The target is a bacterial nucleotidyl transferase of the AbiEii/AbiGii toxin family.

Target sequence: MRGSLFPPERRILTPKARSAFELSVECRTLAEPELYAGKFCAALDRQHPRDLFDVLLFFRQEILDDTLRKAFIVYLICNDRPLVELLNPGLIDTRPVFETEFRDMAFVAVTCEELEEARKTLIARIAQDLTLAERQFLLSVKEGKPQWDLLGLEGVQNLPAVQWKLLNIGRMAPAKHRQAVQKLRDYLGV

Starting binder sequence: SYIEQYKEIYEEAEKEAKERGVSQSKIDAAKSTYEIFVEVLGDDSSEEEVEDFKELVDFTINQ

Modelled complex:
Amino acid sequence: MRGSLFPPERRILTPKARSAFELSVECRTLAEPELYAGKFCAALDRQHPRDLFDVLLFFRQEILDDTLRKAFIVYLICNDRPLVELLNPGLIDTRPVFETEFRDMAFVAVTCEELEEARKTLIARIAQDLTLAERQFLLSVKEGKPQWDLLGLEGVQNLPAVQWKLLNIGRMAPAKHRQAVQKLRDYLGV
Amino acid sequence: SYIEQYKEIYEEAEKEAKERGVSQSKIDAAKSTYEIFVEVLGDDSSEEEVEDFKELVDFTINQ
Repeated sequence: MRGSLFPPERRILTPKARSAFELSVECRTLAEPELYAGKFCAALDRQHPRDLFDVLLFFRQEILDDTLRKAFIVYLICNDRPLVELLNPGLIDTRPVFETEFRDMAFVAVTCEELEEARKTLIARIAQDLTLAERQFLLSVKEGKPQWDLLGLEGVQNLPAVQWKLLNIGRMAPAKHRQAVQKLRDYLGV
Repeated sequence: SYIEQYKEIYEEAEKEAKERGVSQSKIDAAKSTYEIFVEVLGDDSSEEEVEDFKELVDFTINQ
């Protein structure tokens, strides 16, 4: 009998279960600065011109403070994507989507270059602002042994999305897991 | 019903966890998962969501 050609990867939650987890996170993080935490995570995930426009507007008017940064960390560890892919994403060329889907819908004239600069600013400011404790926390999550006291927020371990992410990390093949941990460690400098 | 399935799965897991001396923190996390599946999905579920629920609760109490 031939072996399977479909590698066992982490399970993807059903759309209904994912929706339930998203509502749980939103209910916990409904303060105004925490609404931007979700927008930042979405922008890093899909890099759509609409998301990047929200980021651009944020940096014109707001400060990335400790509260928002911690909320962003919660959104990171609730996301299906690997942490390092959100924190240090491969940059998607935004121009095709900008020209076809966004350009005519903007309230204000904005260029694709401004949106890509907003993305660059977001990535850089998160990298600058993460504290040592927060970097150590993120690594501990990827190691599958989260050190919750380093985050300083109550109840985050009880979020189903967090538990689902930890389950998937624990299911990684050992060699892949070690590589993923090392990649995140290299990015974080810890 | 799916709500009854979620309840039965959770109550079995809670009983097993208490018998094994699993920390209350882990039991509370499993209860949070149960409450969310019931409140948000309820009987608008499928066998796939029940399987997702089983796996998550089992992981939570055994980690």

Every structure and outcome described here is a computational prediction, and none comes from a binding experiment.

## Round 1: D52S

With D52S, in the binder's third helix, predicted affinity is higher. The aspartate forms a salt bridge with target R11 and a hydrogen bond to the backbone of target T14. Serine gives these up, hydrogen bonds to R11 instead and packs against target W164. A small, neutral side chain may suit this spot because it can approach the tryptophan without the cost of shielding a charge from water. The D52S variant becomes the incumbent.

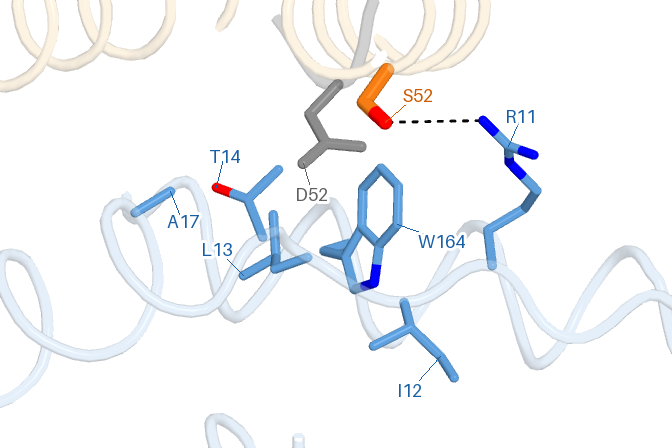
D52S near target R11, T14 and W164, with the old side chain in gray, the new one in orange and target residues in blue. The close-ups each come from a single predicted structure, whose polar contacts are dashed; some don't hold up in repeat predictions, and the text doesn't count them.

## Round 2: F59Y

F59Y, further along helix 3, is predicted to bind worse than the incumbent. Both rings rest on target L166 and L167, and binder T33 gains a contact with target P160, so lost packing does not account for the result. Possibly the added hydroxyl is a poor match for these nonpolar leucines. F59 stays.

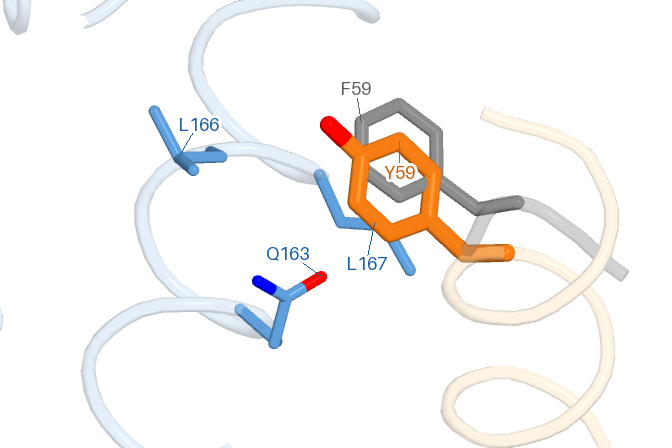
F59Y beside target Q163, L166 and L167.

## Round 3: S32N, E49P and S52D

This round combines S32N in helix 2 with E49P and S52D in helix 3, and predicted binding is greatly reduced. The variant has no reliable placement on the target. In the incumbent, S32 only grazes target N158 and P160, while E49 hydrogen bonds to target T14. Proline cannot supply that side-chain bond, and S52D undoes round 1, but their shares of the loss cannot be separated. None of the three is kept.

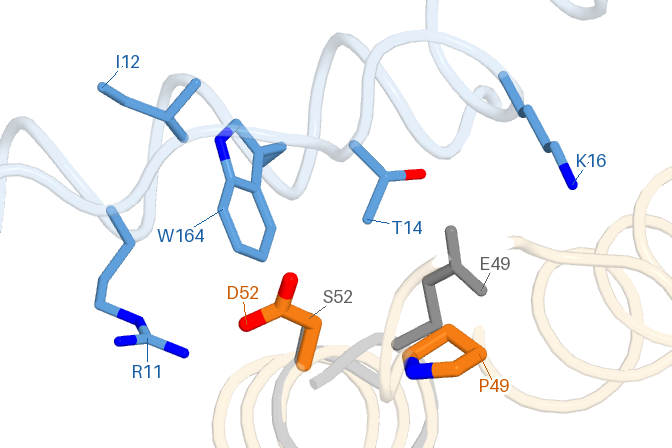
S52D and E49P overlaid on the incumbent's pose, near target R11, T14, K16 and W164.

## Round 4: E55Q

Predicted affinity falls sharply with E55Q in helix 3. The glutamate forms salt bridges with target R11 and R171 and lies against R11 and L167. Glutamine has nearly the same shape but no charge, and the model can no longer dock the binder with confidence. This suggests that the arginines need a negative partner, and E55 is retained.

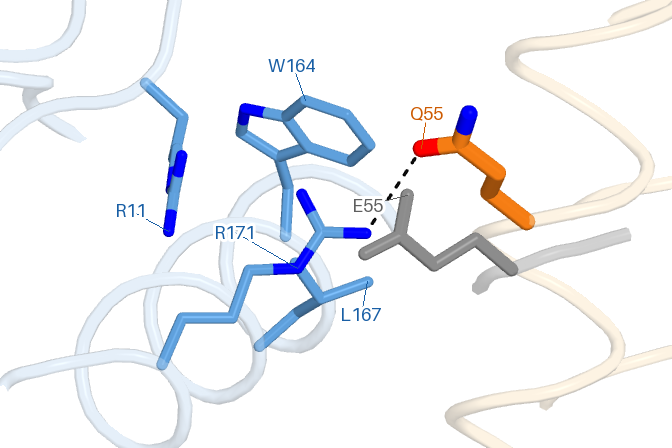
E55Q among target R11, W164, L167 and R171.

## Round 5: S52Y

For S52Y, the predicted effect is strongly negative. Serine fits between target R11 and W164, whereas the tyrosine variant has no dependable binding mode. Tyrosine also carries a hydroxyl, but at the end of a bulky ring, and the site probably lacks room for it. The incumbent keeps S52.

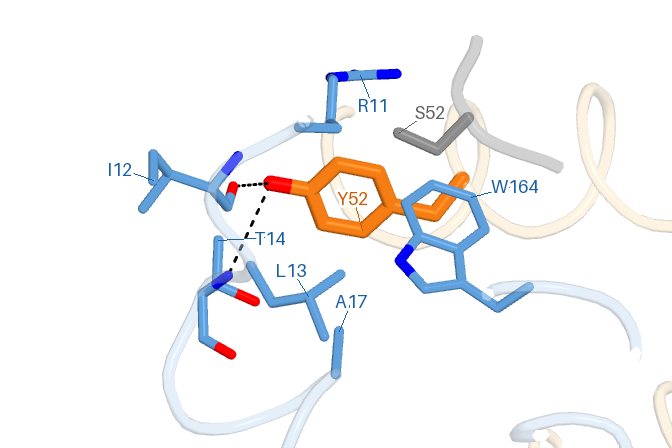
S52Y with target R11, L13, T14 and W164.

## Round 6: V40E

V40E, in helix 2, leaves predicted binding essentially unchanged. Glutamate packs against target A20 just as valine does. The carbons nearest the backbone may be enough for this contact, leaving the charged end free to face water. With no gain, the incumbent stands.

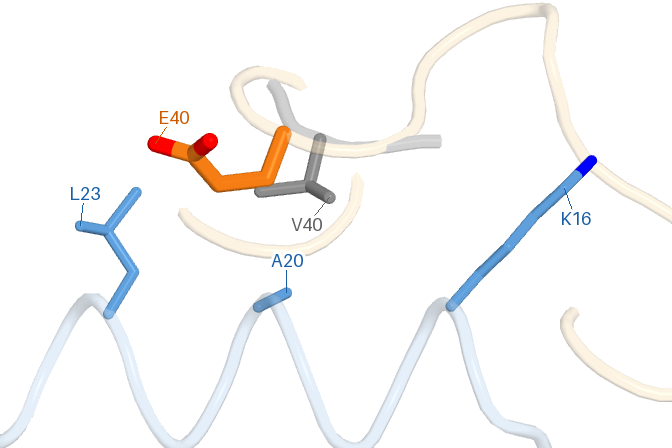
V40E next to target K16, A20 and L23.

## Round 7: E55M

The E55M variant is predicted to bind far worse. Methionine could in principle preserve the packing against target L167, but it cannot form salt bridges with R11 and R171, and no trustworthy complex emerges. With both a polar and a nonpolar neutral replacement faring badly, charge looks like the essential feature. E55 remains.

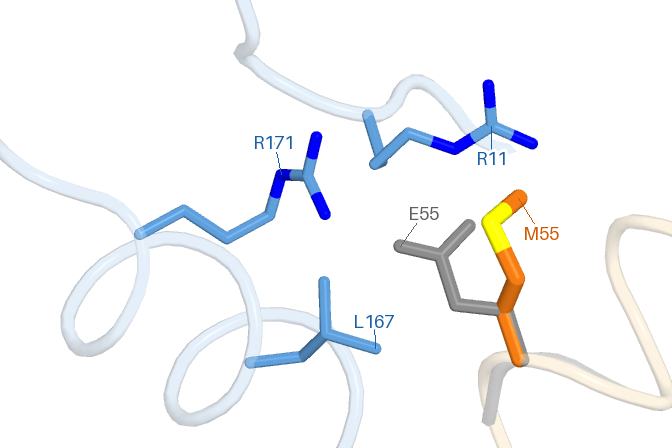
E55M overlaid on the incumbent's pose, with target R11, L167 and R171.

## Round 8: L41E

Predicted affinity is lower with L41E in helix 2. The leucine lies against target K16. A glutamate might seem a natural partner for lysine, yet this variant's position on the target is uncertain. Much of a lysine side chain is hydrocarbon, so the leucine may be providing nonpolar cover that a carboxylate cannot. L41 is kept.

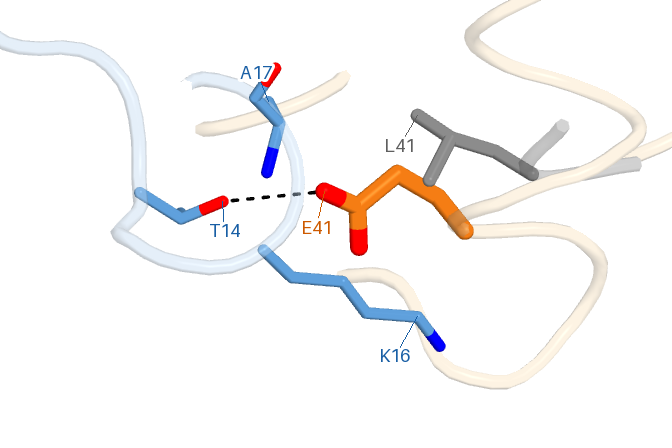
L41E near target T14, K16 and A17.

## Round 9: T33S, L41I and L56I

Together, T33S and L41I in helix 2 and L56I in helix 3 make predicted affinity much lower. In the incumbent, T33 brushes target P160, L41 meets K16, and L56 sits against Q163 and W164. The variant cannot be placed reliably, so its contacts are unknown. Isoleucine branches closer to the backbone than leucine, which could disturb the packing, but no single substitution can be blamed. All three are dropped.

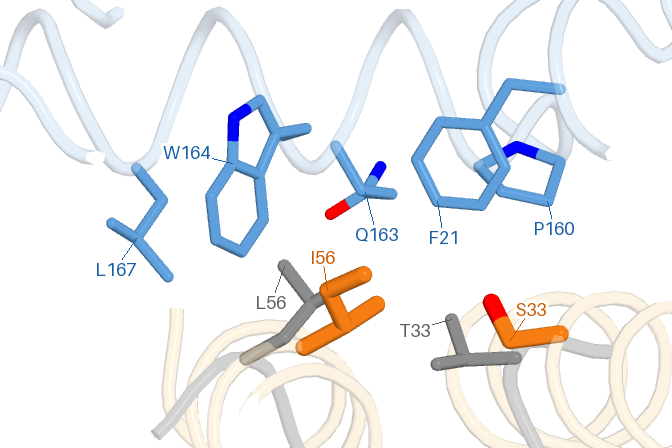
L56I and T33S with target F21, P160, Q163 and W164.

## Round 10: I36V

I36V shortens a side chain in helix 2, and predicted affinity rises substantially. In the incumbent, the isoleucine packs only against target P160. Valine reaches A20 and S24 as well, and binder L41 also comes into contact with A20. Removing a methyl group plausibly lets the helix settle more snugly against these small target residues. This variant, carrying S52 and V36, is the new incumbent.

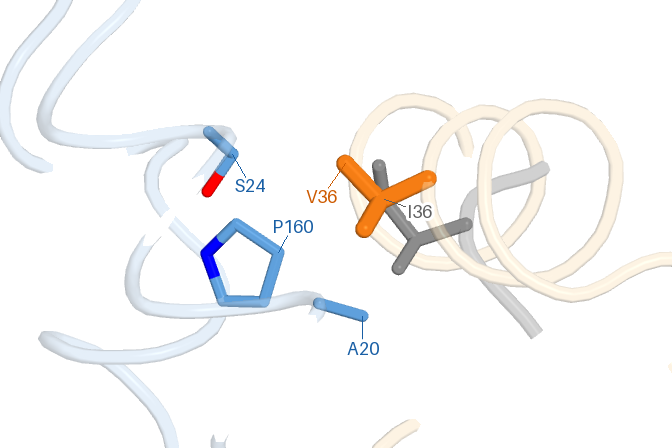
I36V facing target A20, S24 and P160.

## Round 11: S45V

With S45V, in the loop between helices 2 and 3, predicted binding is sharply reduced. Either side chain makes only glancing contact with target K16, and the changes appear elsewhere. Binder S32 loses its packing and backbone hydrogen bond with target N158, and binder E49 stops packing against K16. Meanwhile, binder V36 gains target F21, and binder D44 gains a backbone hydrogen bond with K16. These mixed changes do not clearly explain so large a drop, though valine may alter the loop and shift the helices. S45 stays.

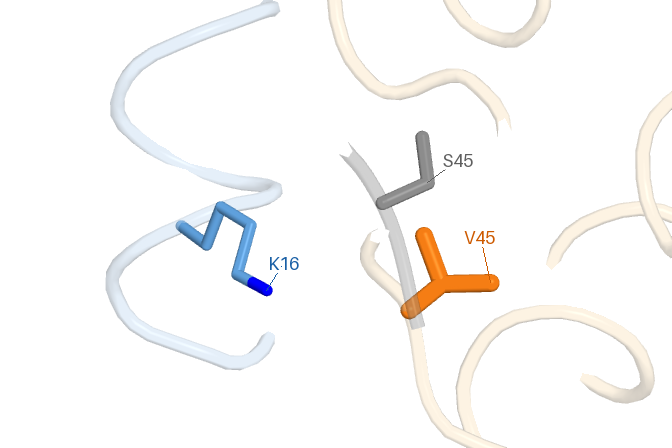
S45V beside target K16.

## Round 12: F37W

F37W enlarges an aromatic ring in helix 2, and the predicted effect is large and negative. Tryptophan keeps the contact with target F21 and adds one with A17. However, binder L41 parts from target A20, and binder S52 from target W164. The larger ring may prop the surfaces apart, gaining locally at the expense of the overall fit. The incumbent retains F37.

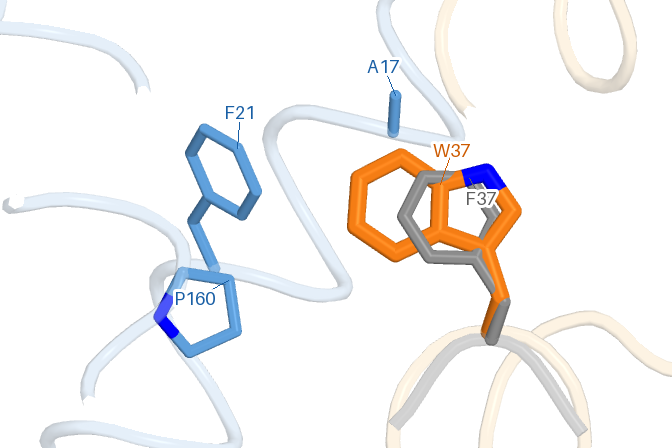
F37W with target A17, F21 and P160.

## Round 13: E55Q

E55Q is tried again, now alongside V36, and predicted affinity is again far lower. The incumbent's glutamate still pairs with target R11 and R171, and the glutamine variant still yields no credible pose. The better fit at position 36 apparently cannot make up for the missing charge, so E55 is kept.

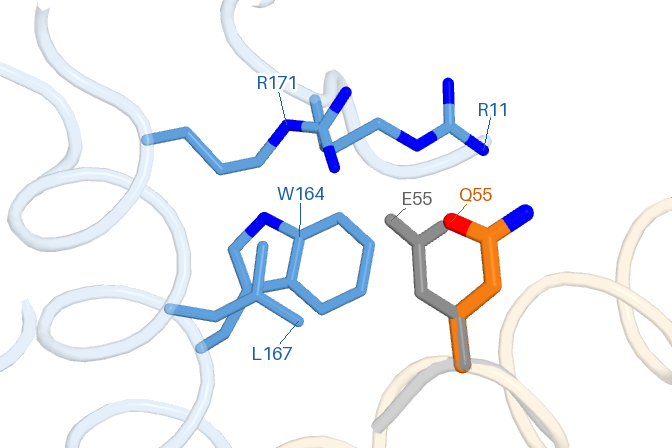
E55Q overlaid on the incumbent's pose, among target R11, W164, L167 and R171.

## Round 14: S32N, V40R and E49D

When S32N and V40R in helix 2 are combined with E49D in helix 3, predicted binding is improved. N32 preserves the hydrogen bond to the backbone of target N158, though not the packing there. R40 keeps target A20 but loses L23, and D49 keeps its hydrogen bond to target T14 but leaves K16. Binder L41 shifts from target A20 to A17.

These contacts offer no obvious reason for the gain, and it cannot be assigned to any one substitution. S32N also appeared in round 3, a reminder that a group's outcome says little about each member. All three pass into the new incumbent.

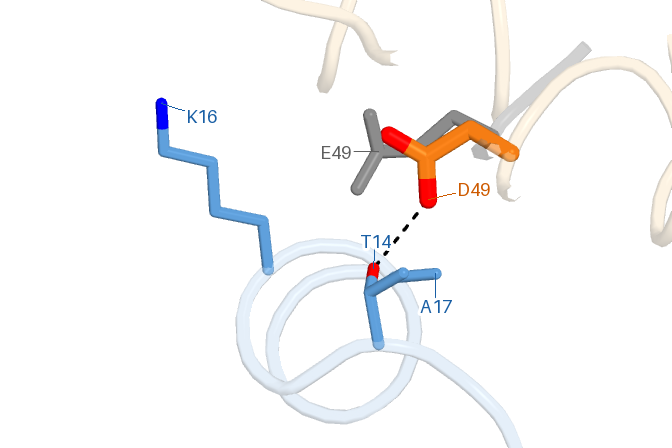
E49D near target T14, K16 and A17.

## Round 15: L41F

Predicted affinity falls steeply with L41F. The leucine packs against target A17, whereas the phenylalanine meets R2 and L5 in a changed pose. Binder N32 and T33 pick up target P160, but binder V36, F37 and E48 lose their contacts with target A20, F21 and T14, respectively. The ring seems unable to fit the leucine's place without displacing the binder. L41 remains.

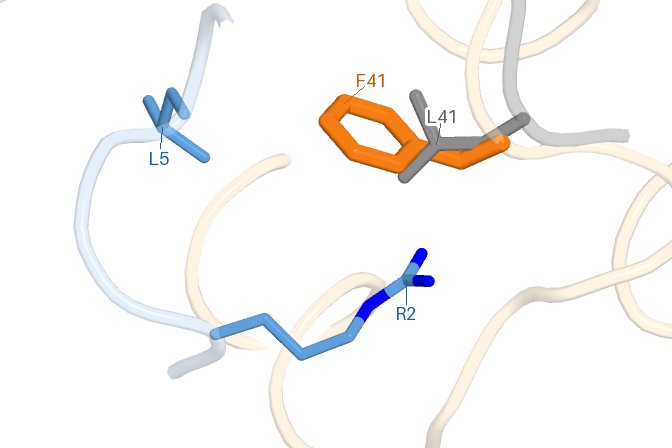
L41F with target R2 and L5, the incumbent overlaid on the new pose.

## Round 16: V36W, D49S and F59V

A variant with V36W in helix 2 and D49S and F59V in helix 3 is predicted to bind much worse. The model finds no convincing arrangement for the complex. Tryptophan could crowd target A20 and P160, serine might not sustain the hydrogen bond to T14, and valine would cover less of L166 and L167. Any of these could contribute, and the incumbent is unchanged.

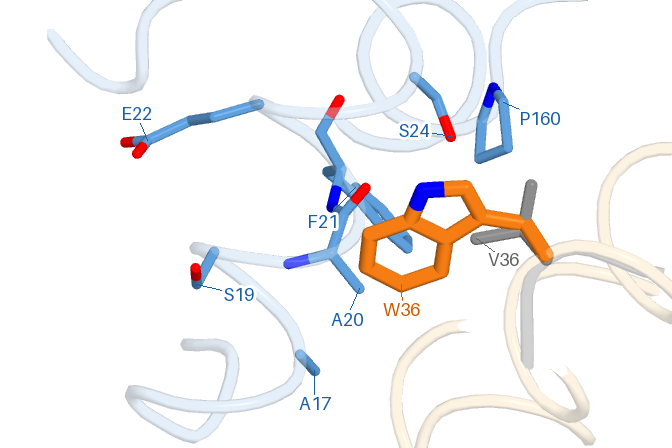
V36W overlaid on the incumbent's pose, near target A20, F21, S24 and P160.

## The final design

The best design overall comes from round 14 and carries S32N, I36V, V40R, E49D and D52S. Its predicted affinity is far higher than that of the starting binder, and its interface is modelled with confidence.

Final binder sequence: SYIEQYKEIYEEAEKEAKERGVSQSKIDAAKNTYEVFVERLGDDSSEEDVESFKELVDFTINQ

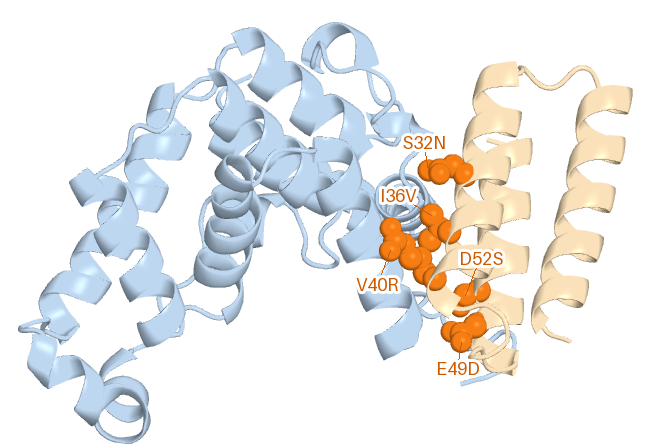
The final complex, with the target in pale blue, the binder in pale orange and side chains that differ from the start as orange spheres.

## What this target wants

The predictions favor a closely fitted nonpolar surface on binder helices 2 and 3. Valine at 36 suits target A20 and P160, phenylalanine at 37 meets F21, and leucine at 41 rests on A17. Leucine at 56 packs against target F21, Q163 and W164, although it is never varied alone, and phenylalanine at 59 covers L166 and L167.

Among polar residues, the clearest predicted need is a negative charge at 55, paired with target R11 and R171. Position 52 favors a small, neutral serine beside target W164. Binder N32 hydrogen bonds to the backbone of target N158, D49 to target T14, and T60 and Q63 to target Q163, while binder D44 forms a salt bridge with target K16. The individual value of these links is untested. Position 40 appears tolerant, accepting valine, glutamate or arginine.

The predictions argue against neutralizing 55, adding bulk at 36, 37, 41 or 52, placing glutamate at 41 or tyrosine at 59, and replacing the loop serine at 45 with valine. They favor keeping the charge pairing intact and choosing side chains small enough to let both helices sit close to the target.